# Shaping a nanobody against a Rhodobacterales PhnB protein

An aspartate on a proline-rich loop is the most distinctive residue of this site, an acidic group beside strands that display methionines and aromatic rings. The target is a PhnB protein from Rhodobacterales, possibly a single domain of it, and the binder is a nanobody. All structures and outcomes here are computed predictions, and none rests on a binding measurement.

Target sequence: MSFTPYIFFDGNCSDAIDFYAEVFGADNVMKMPYSEAPPDVGLPPSESRFMHAQINVGDTVLMCSDNPEGAPSMPQSGFAVAHETKTVEDAKEKFAKLLDGGEVTMPFEPTFFSTGFGMLKDKFGTHWMIMVAEAPAQD

Starting nanobody: QVQLQESGGGLVQAGGSLRLSCAVSGITSIILILYWYRQAPGKQRELVAIIYLQGYTKYADSAKGRFTISRDNTKNTVYLQMDNLKPEDTAVYYCNALSPSGNYWGQGTQVTVSS

Folding the sequences together gives this model.
């Protein structure tokens, strides 16, 4: 059993999912543009907006879509995607890659509960928590 | 198996109302877009209303102001509330569900509006 994030973008879903595929080393990328949907009423189909996209990374999936043309834009808020790694080195690399064009919200450092933890907002507006699964050794 | 089952059709006098339902079952993936179409005798099937995953809706000009599409995600059900019905609304109404796994159609429900 798992929980799968479904993230809504406003036109940059394809760029975002490609970015995540590169950061996480996706096994598979799938995209369905609105131009493949049956025609909607009064609006031309879009080749640049996507009604669904996803990546598969091992046993996990990250999903997204763009709001349809004409729908109100709703910025992402009130959540973060948590990603756990086995090593500090992997976490540092992923944190740095996700941070490209983004903003640190909590610096990546050891904590009482993890040998590395940090938070950021990426260039697409998605908040991430990157955490190493290993707790620090006790003195 | 995927099944789309429309209900709520029937005979109604002009100016009356009907509420159509379409229950969607057997789809194991997310439903991206839900539609209502209709087909009157001797005419091509036409789009009536759309509801997207995010809840945004669109309507054909013939339906605007009189019809309302909605969905109940807890039951995987889409509705079409039809108010101020006219004889020209007489048709078989079909629901359609689009998902990553495929595009699925119901069998249709007859709506007949008498003058």
């Amino acid at each position: 059993m798992s929980f799968t994030p479904y993230i809504f973008f406003d036109g940059n879903c394809s760029d975002a999912i490609d970015f995540y595929a590169e950061v996480f080393g996706a096994d598979n990328v799938m995209k369905m543009p609105y131009s493949e949907a049956p025609p909607d009423v009064g609006l031309p189909p879009s080749e640049s907006r996507f009604m669904h996209a996803q990546i598969n990374v091992g046993d996990t999936v990250l999903m997204c879509s763009d709001n349809p043309e004409g729908a109100p834009s709703m910025p992402q808020s009130g959540f973060a995607v948590a990603h756990e790694t086995k090593t500090v080195e992997d976490a540092k690399e992923k944190f740095a890659k996700l941070l490209d064009g983004g903003e640190v919200t909590m610096p990546f450092e050891p904590t009482f509960f993890s040998t590395g933890f940090g938070m950021l907002k990426d260039k697409f507006g998605t908040h991430w928590m990157i955490m190493v699964a290993e707790a620090p050794a006790q003195d | 198996q995927v099944q789309l089952q429309e209900s709520g059709g029937g005979l109604v006098q002009a100016g009356g109302s009907l509420r159509l339902s379409c229950a969607v079952s057997g789809i194991t993936s997310i439903i991206l877009i839900l539609y209502w179409y209709r087909q009157a005798p001797g005419k091509q099937r036409e789009l009536v209303a759309i509801i997207y995953l995010q809840g945004y809706t669109k309507y054909a000009d013939s339906a605007k102001g009189r019809f309302t599409i909605s969905r109940d995600n807890t039951k995987n059900t889409v509705y079409l509330q039809m108010d101020n019905l006219k004889p020209e609304d007489t048709a078989v109404y079909y629901c359609n569900a689009l998902s990553p796994s495929g595009n699925y159609w119901g069998q249709g429900t007859q709506v007949t509006v008498s003058s």

Residues are numbered sequentially along each chain, without an antibody numbering scheme. The aspartate is target Asp40, which initially meets CDR2 and framework Leu47 of the binder. Each design mutates the best one so far, called the parent.

## 1. Position 100

Mutating proline 100 to valine in CDR3 is predicted to be advantageous. The proline rests against target His52; valine keeps that contact and adds target Met32, while binder Ile30 gains target Met63. A branched hydrocarbon plausibly suits the methionine surface better than the constrained proline ring. Val100 is carried forward.

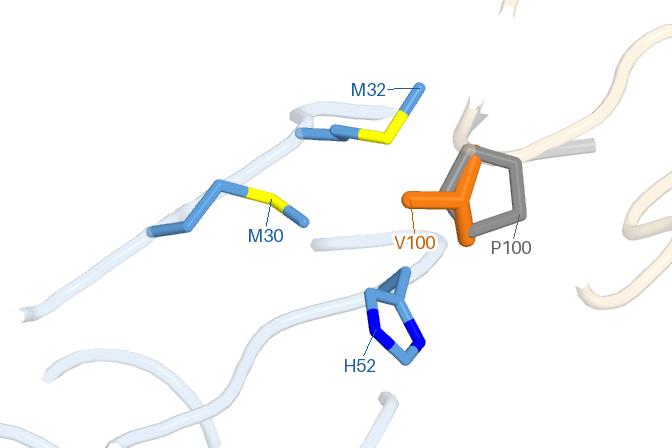
Proline 100 to valine beside target Met30, Met32 and His52, with the old side chain gray, the new one orange and the target's residues blue. Only one of the repeated predictions is pictured each time, with dashes for its possible hydrogen bonds; a bond that most other predictions lack is treated as absent in the text.

## 2. Position 56

With tyrosine 56 to aspartate in CDR2, the design underperforms in silico. Tyrosine lies along target Pro68, Gly70, Ala71 and Pro72 and hydrogen-bonds to the Gly70 backbone. Aspartate retains only Pro68 and Ala71, and a short, charged group is probably a poor cover for this largely nonpolar loop.

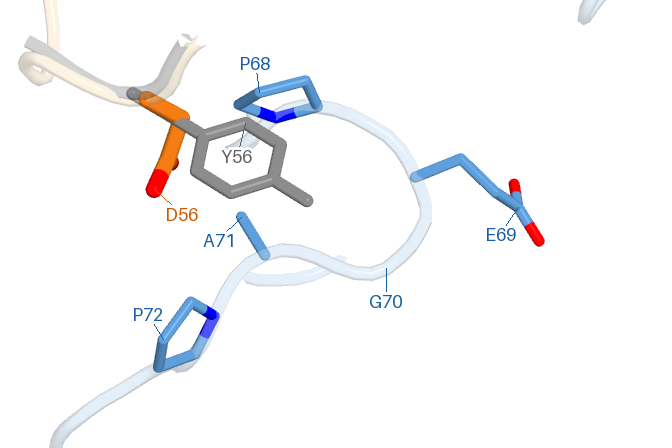
Tyrosine 56 to aspartate, with the target loop from Pro68 to Pro72.

## 3. Positions 59 and 96

Tyrosine 59 to histidine in CDR2 and asparagine 96 to phenylalanine in CDR3 together give a better predicted binder. Residue 59 only grazes target Val41 in either form. Asn96 hardly reaches target Pro38, whereas phenylalanine packs against it, a common pairing of aromatic ring and proline. That contact may explain the gain, though this design cannot separate the mutations. Both enter the parent.

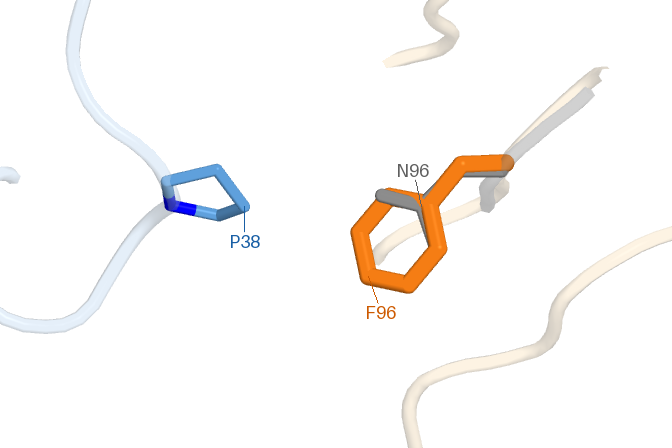
Asparagine 96 to phenylalanine next to target Pro38.

## 4. Position 32

Changing leucine 32 to glycine in CDR1 is predicted to be severely damaging. The binder's leucine sits against Met32, Met51 and His52 on the target's strands, and without it no reliable complex is modelled. Glycine presumably leaves this patch uncovered and may also loosen the loop.

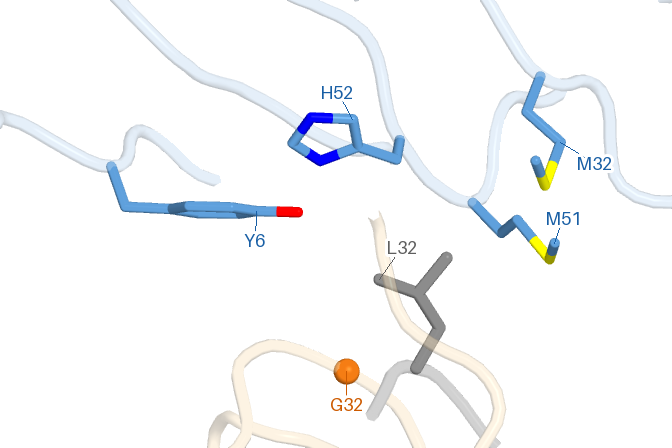
Leucine 32 to glycine, with target Tyr6, Met32, Met51 and His52.

## 5. Positions 30, 56 and 96

A design combining isoleucine 30 to methionine, tyrosine 56 to leucine and phenylalanine 96 to tyrosine is predicted to bind worse. Binder Met30 keeps target Tyr6 and Met63, and binder Tyr96 keeps target Pro38. Leu56, however, loses target Pro72 and the Gly70 hydrogen bond, and binder Leu53 slips off target Phe8. Thinner packing is a plausible cause, but no single mutation can be blamed.

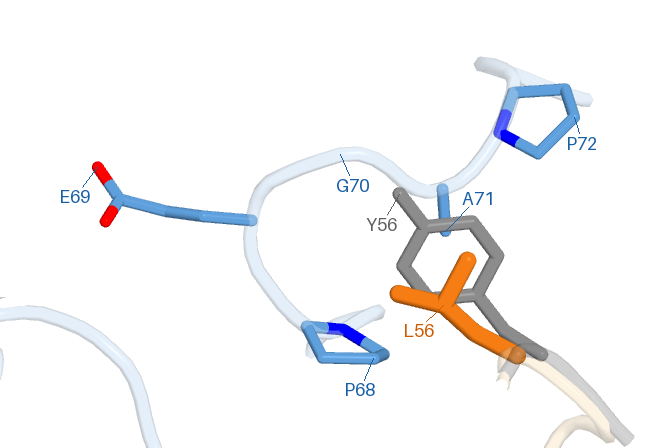
Tyrosine 56 to leucine along target Pro68 to Pro72.

## 6. Position 56

The mutation of tyrosine 56 to phenylalanine is predicted to be tolerated, with little change either way. The ring still covers target Pro68, Gly70, Ala71 and Pro72, and only the hydrogen bond disappears. The flat aromatic face therefore seems to matter more than the hydroxyl. With no clear gain, the parent keeps tyrosine.

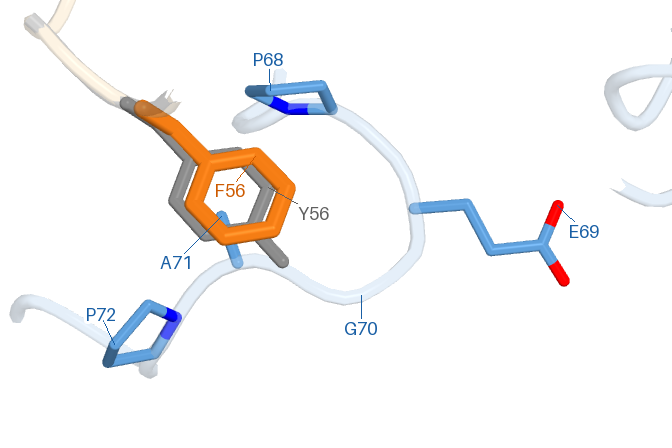
Tyrosine 56 to phenylalanine beside target Pro68, Gly70, Ala71 and Pro72.

## 7. Positions 50, 52 and 54

Three CDR2 mutations, isoleucine 50 to arginine, tyrosine 52 to tryptophan and glutamine 54 to asparagine, yield a far poorer predicted binder. Arg50 trades packing against target Asp40 for a salt bridge, and Asn54 keeps target Phe8 while adding a hydrogen bond to Asn67. Trp52 preserves the tyrosine's packing on target Tyr34 and Pro68 but loses its hydrogen bond to Asp40.

Elsewhere, binder Leu47 leaves target Val41, and binder Tyr56 and Lys58 lose their bonds to the backbone of target Gly70 and Glu69. The new polar contacts apparently cannot repay this wider disturbance.

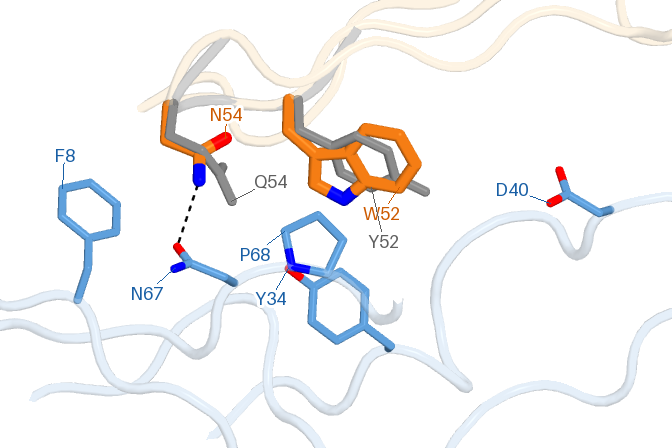
Glutamine 54 to asparagine and tyrosine 52 to tryptophan, with target Phe8, Tyr34, Asp40, Asn67 and Pro68.

## 8. Positions 56 and 59

Pairing tyrosine 56 to phenylalanine with histidine 59 to tyrosine leaves predicted binding about level, and the parent stands. Phe56 again covers the target loop, and residue 59 remains at the fringe of target Val41. Since restoring Tyr59 makes little difference here, Phe96 is the likelier source of the gain in design 3.

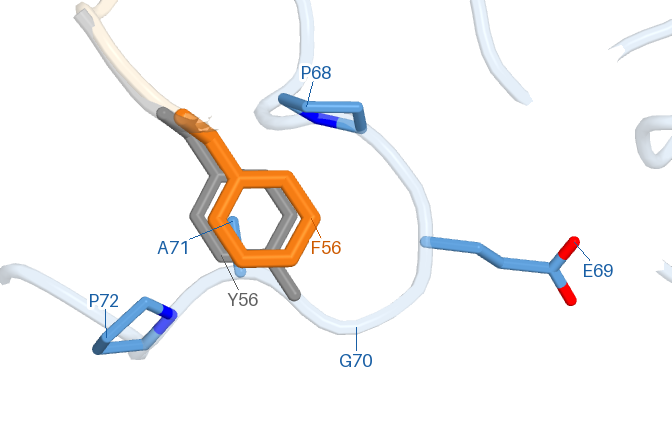
Tyrosine 56 to phenylalanine against the target segment Pro68 to Pro72.

## 9. Position 56

Taking tyrosine 56 to glutamine makes the design underperform badly in silico. Of the tyrosine's contacts, only target Pro68 survives, and binder Lys58 loses its hydrogen bond to the target Glu69 backbone. A flexible amide seems unable to replace a broad ring, even though it has no charge to bury.

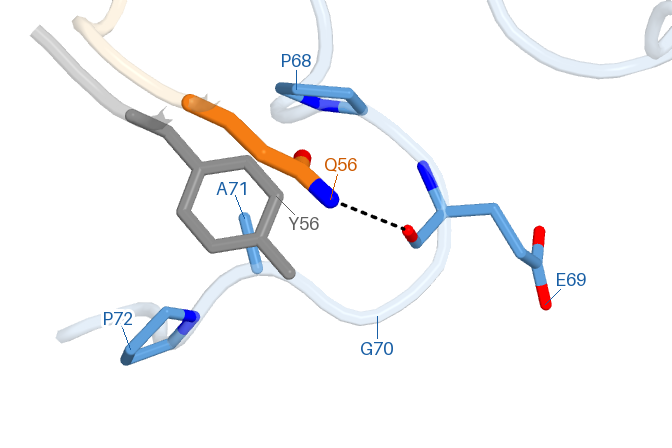
Tyrosine 56 to glutamine, with target residues Pro68 through Pro72.

## 10. Positions 52 and 96

Tyrosine 52 to valine with phenylalanine 96 to tryptophan is predicted to bind much worse. Valine keeps target Pro68 but loses Tyr34 and the Asp40 hydrogen bond, while Trp96 gives up Pro38 and finds no stable partner.

The surrounding contacts shift too. Binder Tyr35 moves from target Pro38 to Val41, Ile50 moves from target Asp40 to Leu43, and Tyr56 loses its hydrogen bond. A new salt bridge from binder Arg45 to Asp40 does not rescue the design. Either mutation could drive this rearrangement.

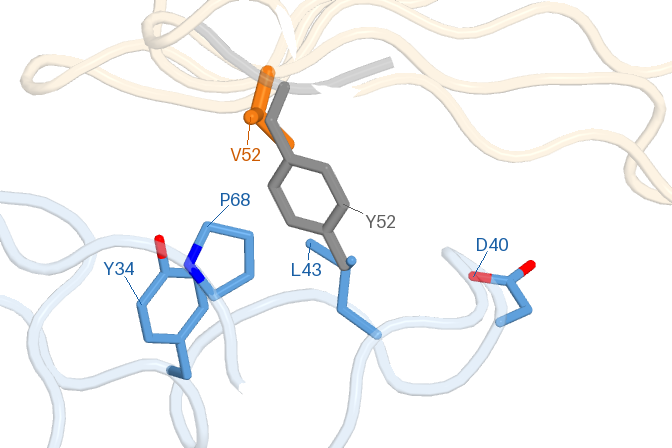
Tyrosine 52 to valine among target Tyr34, Asp40, Leu43 and Pro68.

## 11. Position 52

On its own, tyrosine 52 to asparagine is predicted to be highly damaging, and the binder finds no dependable placement. Asparagine can donate a hydrogen bond, but it is probably too short to reach target Asp40 while filling the space by Tyr34 and Pro68, as tyrosine does.

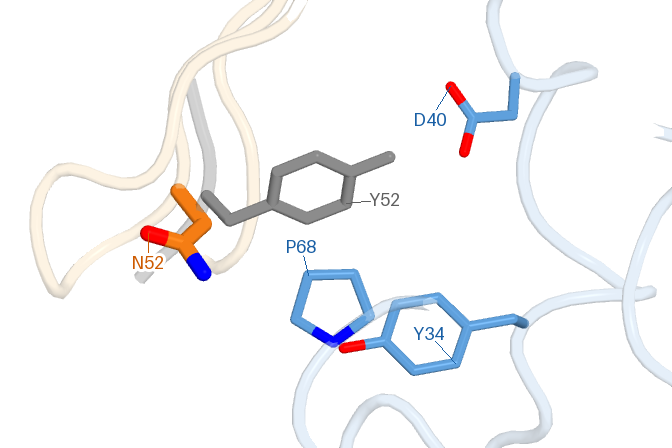
Tyrosine 52 to asparagine, laid onto the parent's pose, with target Tyr34, Asp40 and Pro68.

## 12. Positions 52 and 98

Tyrosine 52 to lysine, together with leucine 98 to isoleucine in CDR3, produces a much poorer predicted binder. No convincing complex emerges. Lysine could in principle pair with target Asp40, but it has no ring for Tyr34 and Pro68. Isoleucine's earlier branch point may also disturb the packing of Leu98 on target Ala37 and Met51, though its effect is not isolated.

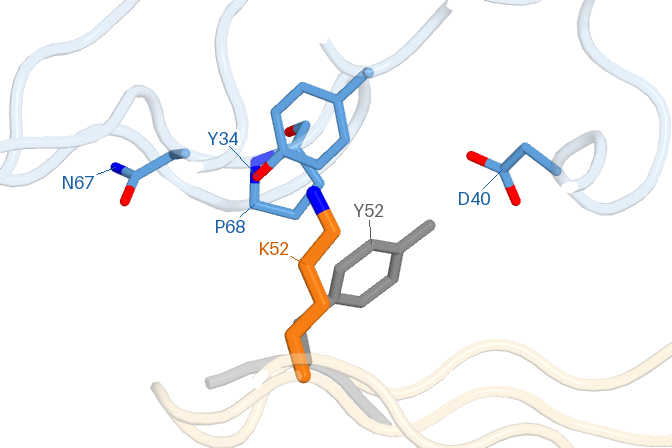
Tyrosine 52 to lysine, superimposed on the parent's pose, with target Tyr34, Asp40, Asn67 and Pro68.

## 13. Positions 35, 59 and 99

The combination of tyrosine 35 to phenylalanine, histidine 59 to isoleucine and serine 99 to alanine underperforms in silico. Residue 35, in CDR1, leaves target Pro38 for Val41 and Leu43. Residue 59 loses its faint touch on Val41, and residue 99 stays marginal to target Met32.

Binder Ile33 gains target Leu43, and binder Tyr37 packs on Val41 and hydrogen-bonds to its backbone. However, binder Leu32, Leu47 and Ile50 lose target Met51, Val41 and Asp40, respectively. The new contacts appear to be worth less than the old.

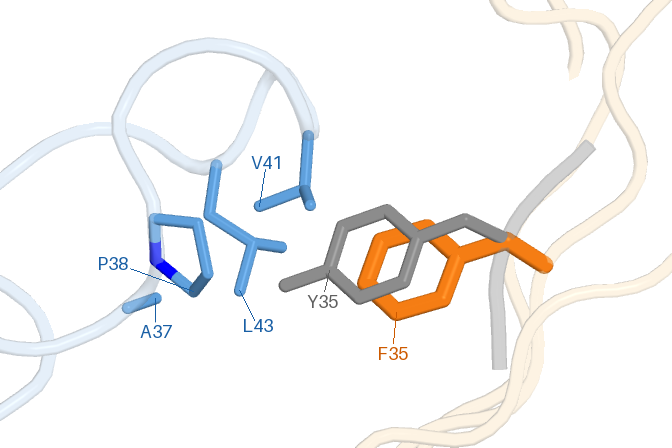
Tyrosine 35 to phenylalanine near target Ala37, Pro38, Val41 and Leu43.

## 14. Position 54

Glutamine 54 to aspartate sharply worsens predicted binding. Glutamine packs against target Phe8, whereas the mutant has no trustworthy modelled pose. A shorter, negatively charged side chain is probably ill suited to an aromatic neighbor on an already acidic target.

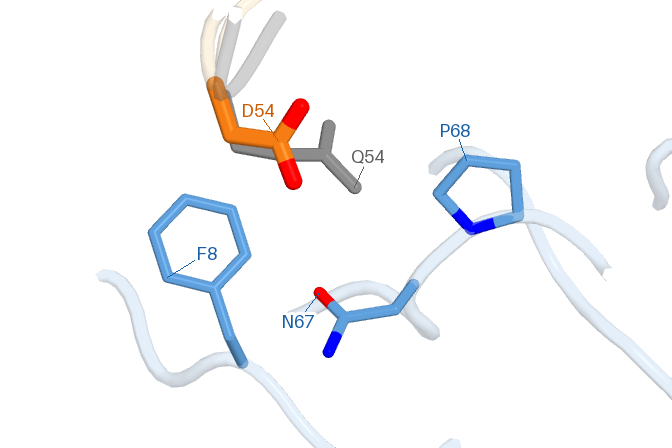
Aspartate in place of glutamine 54, laid onto the parent's pose, with target Phe8, Asn67 and Pro68.

## 15. Position 32

Mutating leucine 32 to tyrosine gives a far worse predicted binder. As with glycine, no credible complex is found. The space against target Met32, Met51 and His52 seems to demand a particular size, which leucine fills and a rigid phenol ring may exceed.

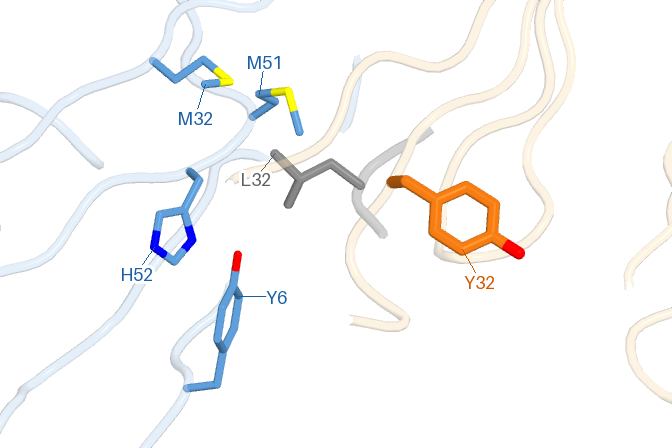
Leucine 32 to tyrosine beside target Tyr6, Met32, Met51 and His52.

## 16. Positions 34, 56 and 99

With leucine 34 to glutamate in CDR1, tyrosine 56 to phenylalanine and serine 99 to threonine, the design outperforms its parent in silico. Binder residue 34 has no persistent target contact before or after, and residue 99 only brushes target Met32. Phe56 keeps the ring's packing without the hydrogen bond, a change that was neutral alone. The gain may therefore involve Glu34 or Thr99, but their contacts do not explain it. All three mutations are kept.

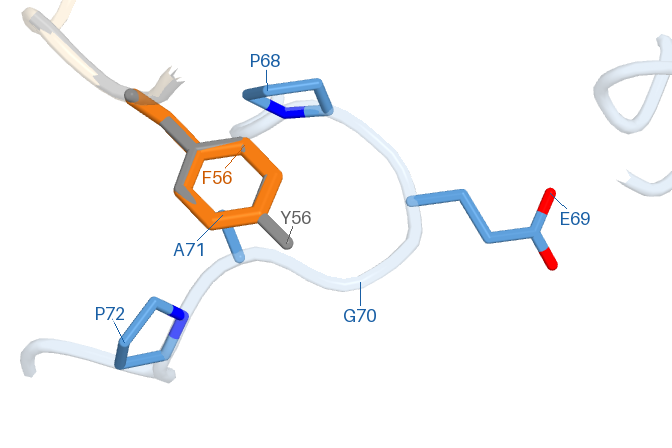
Tyrosine 56 to phenylalanine, shown with target Pro68, Glu69, Gly70, Ala71 and Pro72.

## What the target asks of a binder

Design 16 is the best overall and is predicted to bind far better than the start, although its modelled interface is only moderately confident. It carries Glu34, Phe56, His59, Phe96, Thr99 and Val100.

Final nanobody: QVQLQESGGGLVQAGGSLRLSCAVSGITSIILIEYWYRQAPGKQRELVAIIYLQGFTKHADSAKGRFTISRDNTKNTVYLQMDNLKPEDTAVYYCFALTVSGNYWGQGTQVTVSS

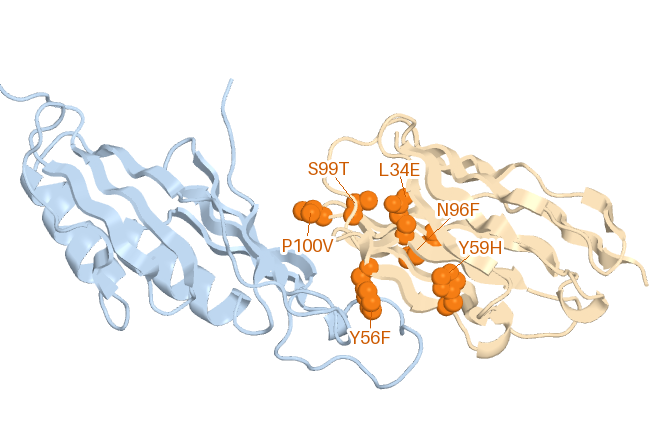
The final complex, with the target pale blue, the binder pale orange and side chains that differ from the start as orange spheres.

On the target's strands, the predictions favor medium-sized aliphatic side chains: binder Leu32 against Met32, Met51 and His52, with Val100 also on His52. Ile30, Leu53 and Leu98 extend this nonpolar cover. Binder Gln54 supplies a neutral amide that lies on target Phe8 and, in the final model, hydrogen-bonds to Ser65 and the Asp66 backbone.

On the target's loops, they favor aromatic rings. Binder Tyr52 spans target Tyr34 and Pro68 while bonding to Asp40, which also forms a salt bridge with binder Lys58. Position 56 takes phenylalanine or tyrosine over target Pro68 to Pro72, and binder Tyr35 and Phe96 meet target Pro38.

The predictions argue against glycine or tyrosine at binder position 32, aspartate at 54, and short or flexible polar residues at 56. Every design that replaces Tyr52 fares much worse, and added salt bridges to target Asp40 do not compensate when the surrounding contacts are disturbed.